Q: Which surface of the target does this binder cover? The target is immunity protein Imm1 from Pseudonocardiaceae, and the design is a 70-residue minibinder.

Target: MVALEAWFDRNAEGPTIVHTPAELDAVLDTVVEWNMPTTVQLLTADNPGHVLLDVGLDARTGRGVLYYFGPDKPDGWISKGPYAAEPPPIYYFTGSDTEFPADAEIPLADARRAAHEFMHNGGGWPNGIEGQPRWD

Starting binder: MKKAIKEVYNIVLKYAEKYGEPEVWNFLLFVKSYEMSPKVDVDYVIKRLLYYKDEMPKEAVEEILKALKQ

Co-folded model of the target and the binder:
């Protein structure tokens, strides 16, 4: 288990430092309560693995997305789920919109679990969630 | 703006490879995360850069800021 930098608030002067699963849930709950599709960007605090996980959360649909970078996925890895969004889903991150593939959305609970697994395993892709390469 | 972000990525990569500081790598990955965004909030990029500036070479910060202002 590793400490995280959590970036999600455009108005904050720095990240929220997350040391425990409870602190991680507090961040995720805060973003979910905004009730719009929004990304929490996670990095490990020291980041020796050079990893990043974007966790998109949308309470209105009960869905989320994942966008991951690591040594094994240098060009990016995106969640692949059971939904087919039309138009393609958009998640907000700090003044920018990110458009995801139509099949990228996963259940919100799985997106939240992925954030916890990232913290627990030191910055890896979550178990049991299918991924796909980033398509231009 | 997308061109500016690509230039920033290449600048940060150069310094990350040279110095290897964790903060430079975290900024690099953040910049990379904008690849799927059609529009980039330059003010936020500057805010993220300034958060890490004390752990980055001055010349890197100056070069990145110049690229962001074009």
């Amino acid at each position: 288990m590793v400490a995280l930098e959590a970036w999600f608030d455009r108005n904050a002067e720095g990240p929220t430092i997350v040391h425990t699963p409870a602190e991680l849930d507090a961040v995720l709950d805060t973003v979910v309560e905004w009730n719009m599709p929004t990304t929490v960007q996670l990095l490990t605090a020291d980041n020796p693995g050079h990893v990043l996980l974007d966790v998109g959360l949308d309470a209105r649909t009960g869905r989320g997305v994942l966008y991951y970078f690591g040594p094994d996925k240098p060009d990016g890895w995106i969640s692949k789920g059971p939904y087919a969004a039309e138009p393609p889903p958009i998640y907000y991150f700090t003044g920018s919109d990110t458009e995801f593939p139509a099949d990228a959305e996963i259940p919100l609970a799985d997106a939240r679990r992925a954030a916890h697994e990232f913290m627990h395993n030191g910055g890896g892709w979550p178990n049991g969630i299918e991924g796909q390469p980033r398509w231009d | 703006m997308k061109k500016a972000i690509k230039e920033v990525y290449n600048i940060v990569l150069k310094y990350a490879e040279k110095y290897g500081e964790p903060e430079v790598w975290n900024f690099l990955l953040f910049v990379k995360s904008y690849e799927m965004s059609p529009k980039v909030d330059v003010d936020y990029v500057i805010k993220r850069l300034l958060y890490y500036k004390d752990e980055m070479p001055k010349e890197a910060v100056e070069e990145i800021l110049k690229a962001l202002k074009q």

A: It covers a set of strands and their adjoining loops. The binder's second helix lies against target L43, H50, L52 and F69, the following loop runs beside target S96 to F100, and the third helix reaches target W7 and R10. Every structure and outcome here is a computational prediction, and none comes from an assay.

Q: How do the binder mutations V12A/L29M alter the interaction?

A: The predicted interaction is enhanced. On the second helix, M29 keeps leucine's contacts with target L43, H50, V51 and L52 and also reaches F69, plausibly because methionine is longer and more flexible. Position 12, on the first helix, has no stable target contact either way. Neither mutation can take the credit alone, and both carry forward into the best design so far.

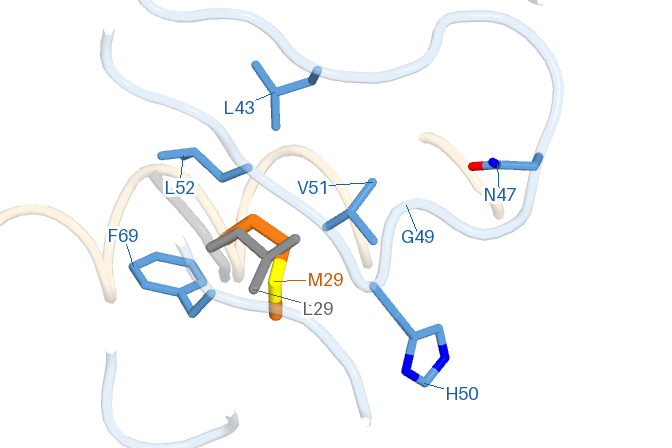
L29M is shown among target L43, H50, V51, L52 and F69, with the old side chain gray, the new one orange and target residues blue. Each close-up shows one of several predicted models, with close polar atoms joined by dashes; the text counts only contacts that most of the models share.

Q: Is binding increased, decreased or unchanged with E35K/K39M?

A: Essentially unchanged in the prediction, so neither is kept. At the end of the second helix, E35K replaces a salt bridge to target R134 with neighboring positive charges. In the loop, M39 gains a backbone hydrogen bond to target D97, and binder M36 gains one to target E99, which may offset the repulsion.

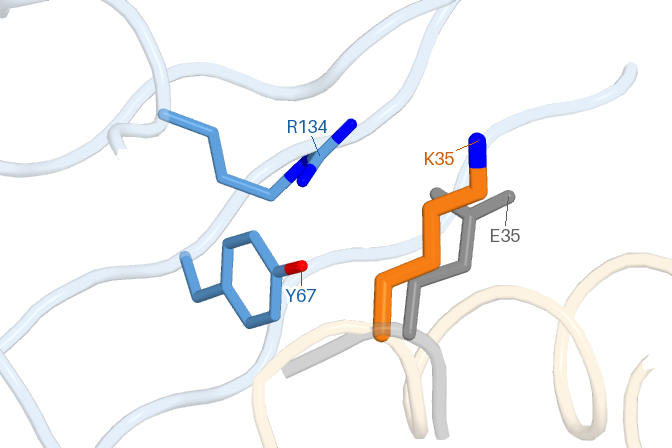
E35K is shown beside target Y67 and R134.

Q: What happens to binding if we go with M29L/V40S?

A: Very little is expected to change. Restoring leucine gives up target F69, and serine at loop position 40 loses valine's faint contact with target S96. This suggests that methionine's extra reach is not decisive, though the best design so far keeps M29 and V40.

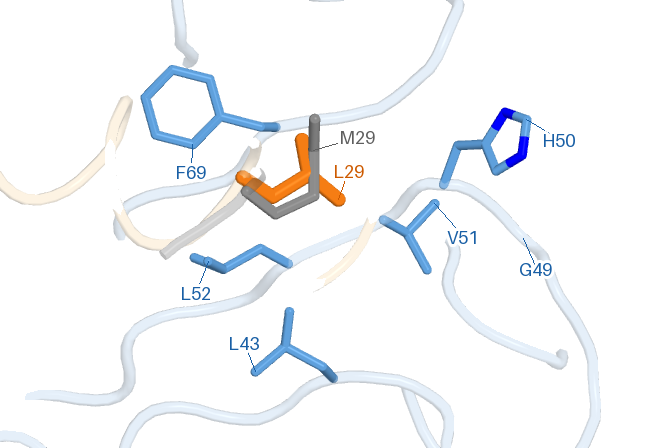
M29L is shown among target L43, H50, L52 and F69.

Q: How does V40I/D43I alter the interaction?

A: It leaves the modelled interaction about the same and is not adopted. Before and after, position 40 only grazes target S96, and position 43, on the third helix, only grazes target R10. The added hydrophobic bulk probably finds little to bury.

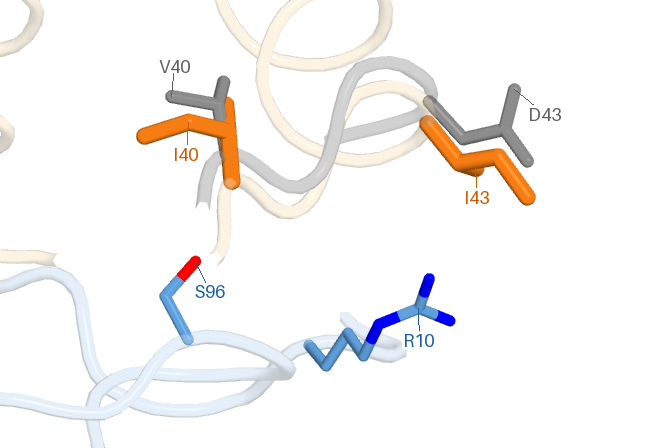
V40I and D43I are shown near target S96 and R10.

Q: How would you classify the effect of R48L/M56L on binding?

A: Decreased, by prediction. On the third helix, R48 rests against target W7 and hydrogen-bonds to target Q41. Leucine keeps the ring contact but cannot form that bond. Loop position 56 makes no lasting target contact, so R48L is the likelier cause.

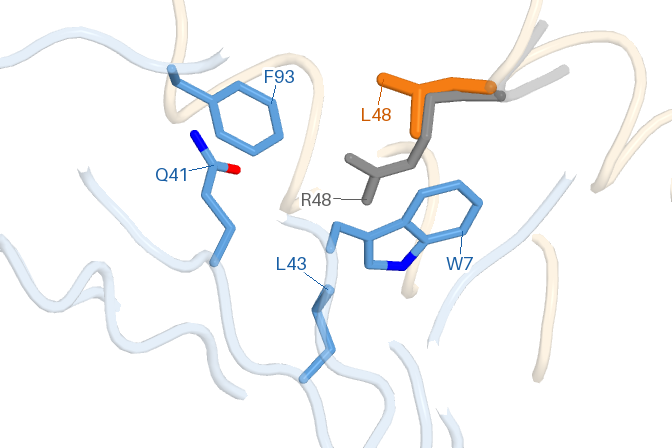
R48L is shown with target W7, Q41, L43 and F93.

Q: What happens with N26Y/S33W?

A: Predicted binding gets weaker. Both sit on the second helix. Y26 stays against target L43 but loses asparagine's hydrogen bonds to target E5 and the T44 backbone. W33 trades serine's bond to target Q41 for one to D54, and meets target Y67, F93 and T98. The large rings apparently fail to make up for the polar contacts they displace.

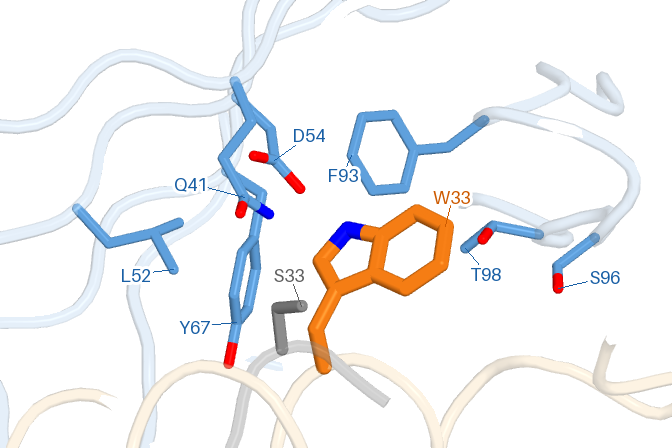
S33W is shown among target Q41, D54, Y67, F93 and T98.

Q: How does K32H/S37G change the interaction?

A: The computed interaction is greatly diminished. On the second helix, H32 stays against target F69 and exchanges lysine's bond to the target P74 backbone for bonds to Y67 and R134, while binder E35 loses its salt bridge. In the loop, glycine removes the hydroxyl that bonds to target T98 and the D97 backbone, and may loosen the chain. Either mutation could be responsible.

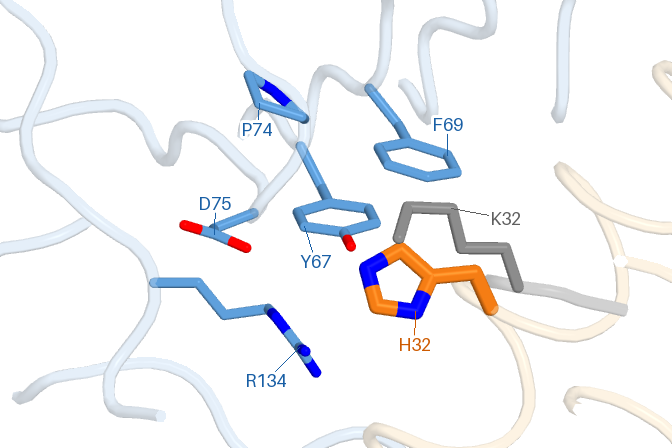
K32H is shown with target Y67, F69, P74 and R134.

Q: Does M36N/V40N increase binding, decrease it or leave it unchanged?

A: Predicted binding is sharply decreased. Loop residue M36 normally nestles among target Y67, I78, T98, F100 and R134, a largely hydrophobic pocket that seems ill suited to a short, polar asparagine. V40 only skims target S96. This candidate cannot be placed reliably on the target, so its new contacts are unknown and blaming M36N remains an inference.

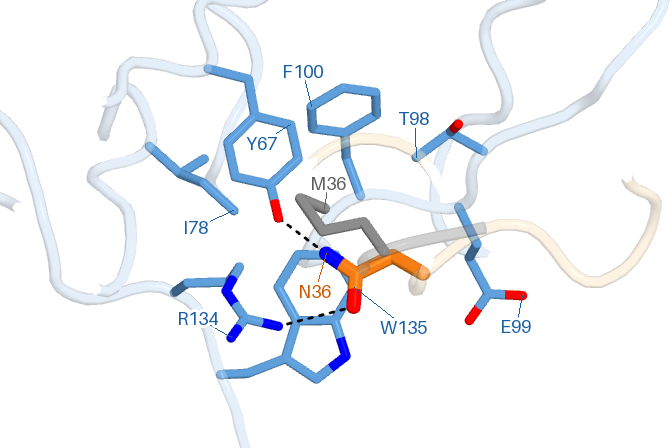
M36N is shown with target Y67, I78, T98, F100 and R134.

Q: What if we go with D41P/K47E?

A: Binding is expected to weaken. Loop residue D41 forms a salt bridge with target R10, whereas proline simply leans on target G95. On the third helix, E47 takes up a bridge to R10 but loses lysine's hydrogen bonds to the target backbone at R10 and A12. Glutamate cannot donate those bonds, which may be part of the cost.

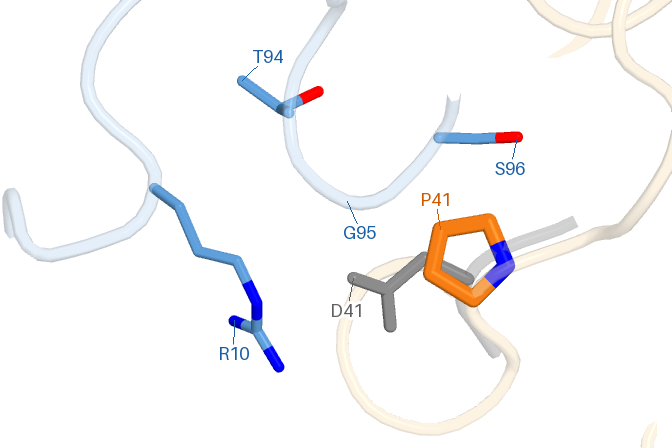
D41P is shown near target R10, T94, G95 and S96.

Q: How does F30S/S33L affect the interaction?

A: The modelled interaction is diminished. On the second helix, F30S removes an aromatic contact with target F93, leaving only a brush with Q41. L33 reaches target D54, Y67, F93 and T98 but, like tryptophan earlier, forfeits serine's bond to target Q41. Both losses may contribute.

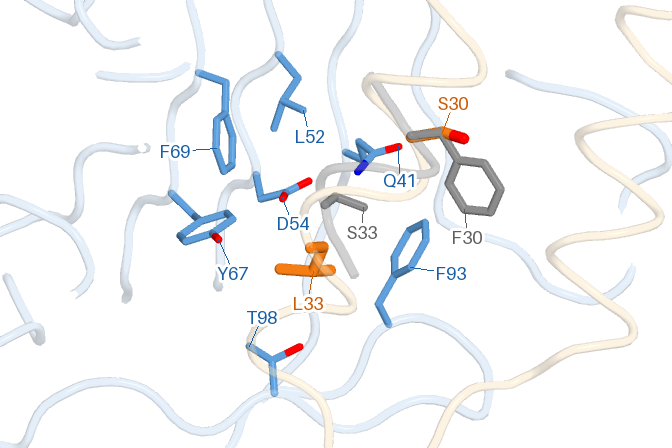
F30S and S33L are shown among target Q41, D54, Y67 and F93.

Q: How would you classify binding with E23A/K39N?

A: Increased, by prediction, and this candidate becomes the best design so far. Where K39 only skims the target, N39 makes a backbone hydrogen bond to target S96. Binder K47 also gains a salt bridge with target E13. Position 23, on the second helix, has no stable target contact before or after. Asparagine may seat the loop better, though an indirect effect of A23 is possible.

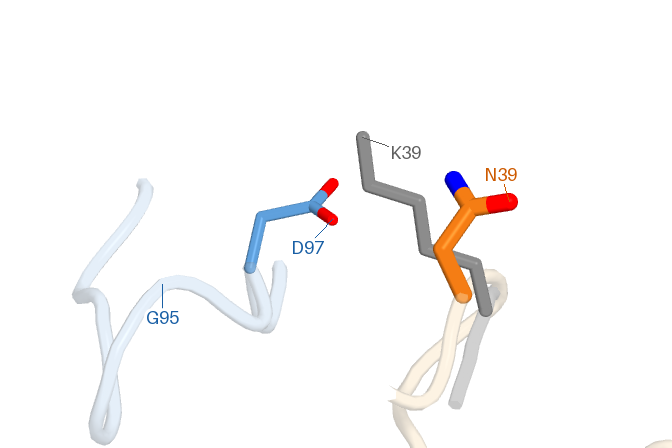
K39N is shown beside target G95 and D97.

Q: What happens to binding with W25T/E35W?

A: Nothing much; the prediction is roughly unchanged, and neither is kept. On the second helix, T25 touches target G49 in place of tryptophan's P48 and H50. W35 lies against target R134 without the salt bridge. New contacts from binder M36 and P38 to target E99 may compensate.

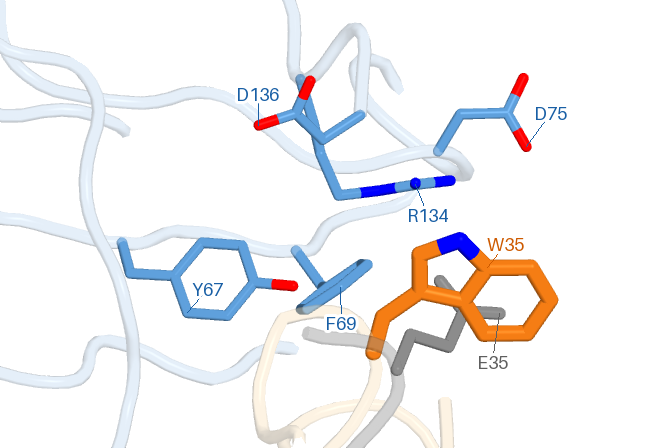
E35W is shown with target Y67, F69, R134 and D136.

Q: How does Y44T/R48L alter the interaction?

A: The predicted interaction is greatly diminished. On the third helix, Y44 spans target R10, F93 and T94, while the smaller threonine reaches only T94, albeit with a hydrogen bond. L48 again lacks the bond to target Q41. The drop is steeper than with R48L/M56L, suggesting that tyrosine's broad ring matters too.

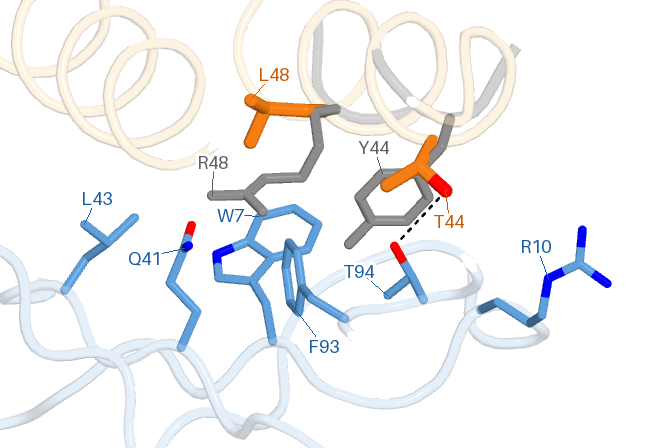
Y44T and R48L are shown among target W7, R10, Q41, F93 and T94.

Q: Is binding increased, decreased or unchanged with S33L/R48F?

A: Decreased, as computed. L33 again meets target D54, Y67, F93 and T98, and F48 lies against target W7 and L43. Neither side chain can hydrogen-bond to target Q41 as serine and arginine do. The backbone of binder F30 picks up a bond to Q41, but that seems insufficient.

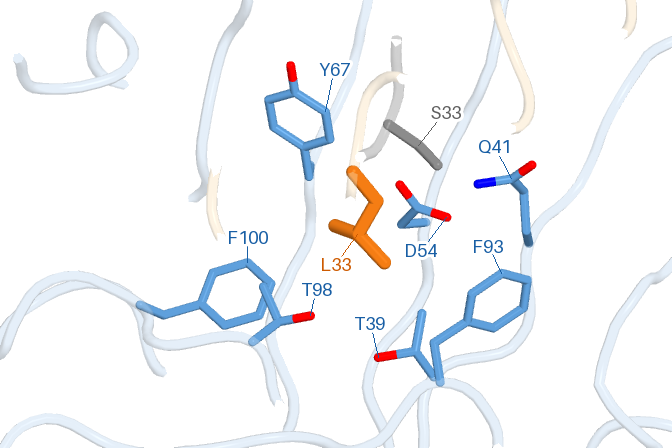
S33L is shown with target Q41, D54, Y67, F93 and T98.

Q: What if we go with R48L/Y52T?

A: Predicted binding gets much weaker. L48 keeps target W7 but loses Q41. Farther along the third helix, Y52 hydrogen-bonds to target E5, whereas threonine has no lasting target contact. Shortening both side chains probably loosens this helix's hold.

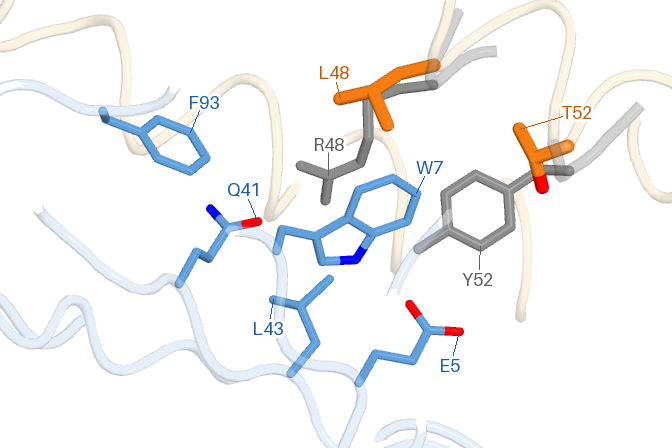
R48L and Y52T are shown near target E5, W7 and Q41.

Q: How does K2P/K32M alter the interaction?

A: The modelled interaction is enhanced, and both mutations carry forward. M32 stays against target F69 while giving up lysine's bond to the target P74 backbone; an uncharged chain may suit that ring better. Elsewhere, binder N26 bonds to target N47 instead of T44, and binder M36 gains a backbone bond with target E99. Position 2, near the binder's N-terminus, has no stable target contact, so the contacts cannot explain any share due to proline.

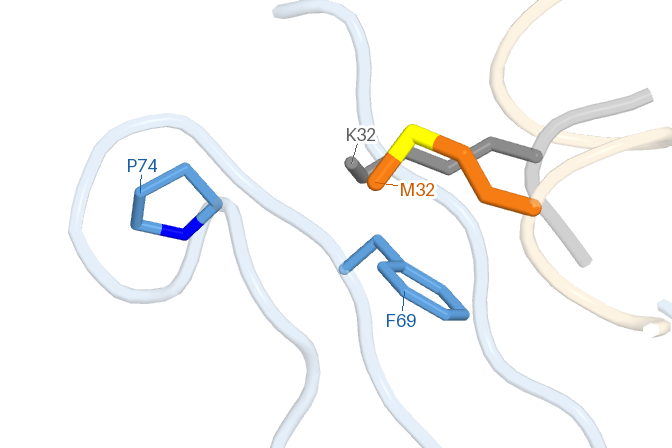
K32M is shown beside target F69 and P74.

Q: Which design comes out best overall?

A: The one carrying K2P/V12A/E23A/L29M/K32M/K39N. It is predicted to bind far better than the start, and its interface is modelled with confidence.

Final binder: MPKAIKEVYNIALKYAEKYGEPAVWNFLMFVMSYEMSPNVDVDYVIKRLLYYKDEMPKEAVEEILKALKQ

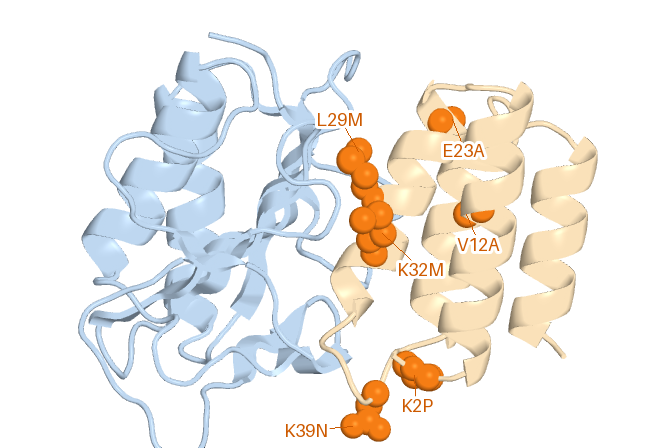
The whole final complex is shown with the target pale blue, the binder pale orange and the side chains that differ from the start as orange spheres.

Q: So what does this target want from a binder?

A: The predictions favor hydrophobic contacts interspersed with well-placed hydrogen bonds, although paired mutations leave each residue's role an inference. On the binder's second helix, that means methionine or leucine at 29 against target H50 to L52, an aromatic ring at 30 against target F93, methionine at 32 against target F69, and a small polar serine at 33 for target Q41.

In the binder's loop, they favor M36 in the pocket around target Y67, I78 and F100, the S37 hydroxyl at target D97 and T98, and polar N39 and D41. On the third helix, they favor tyrosines at 44 and 52, lysine at 47 for the target loop from R10 to E13, and arginine at 48, which serves both target W7 and Q41.

Binder positions 25, 35 and 43 appear more tolerant. The predictions argue against a short polar residue at 36, trimming the side chains at 30, 37, 44 or 52, and putting hydrophobic bulk at 33 or 48, where every replacement tried loses a side-chain bond to target Q41 and accompanies weaker predicted binding.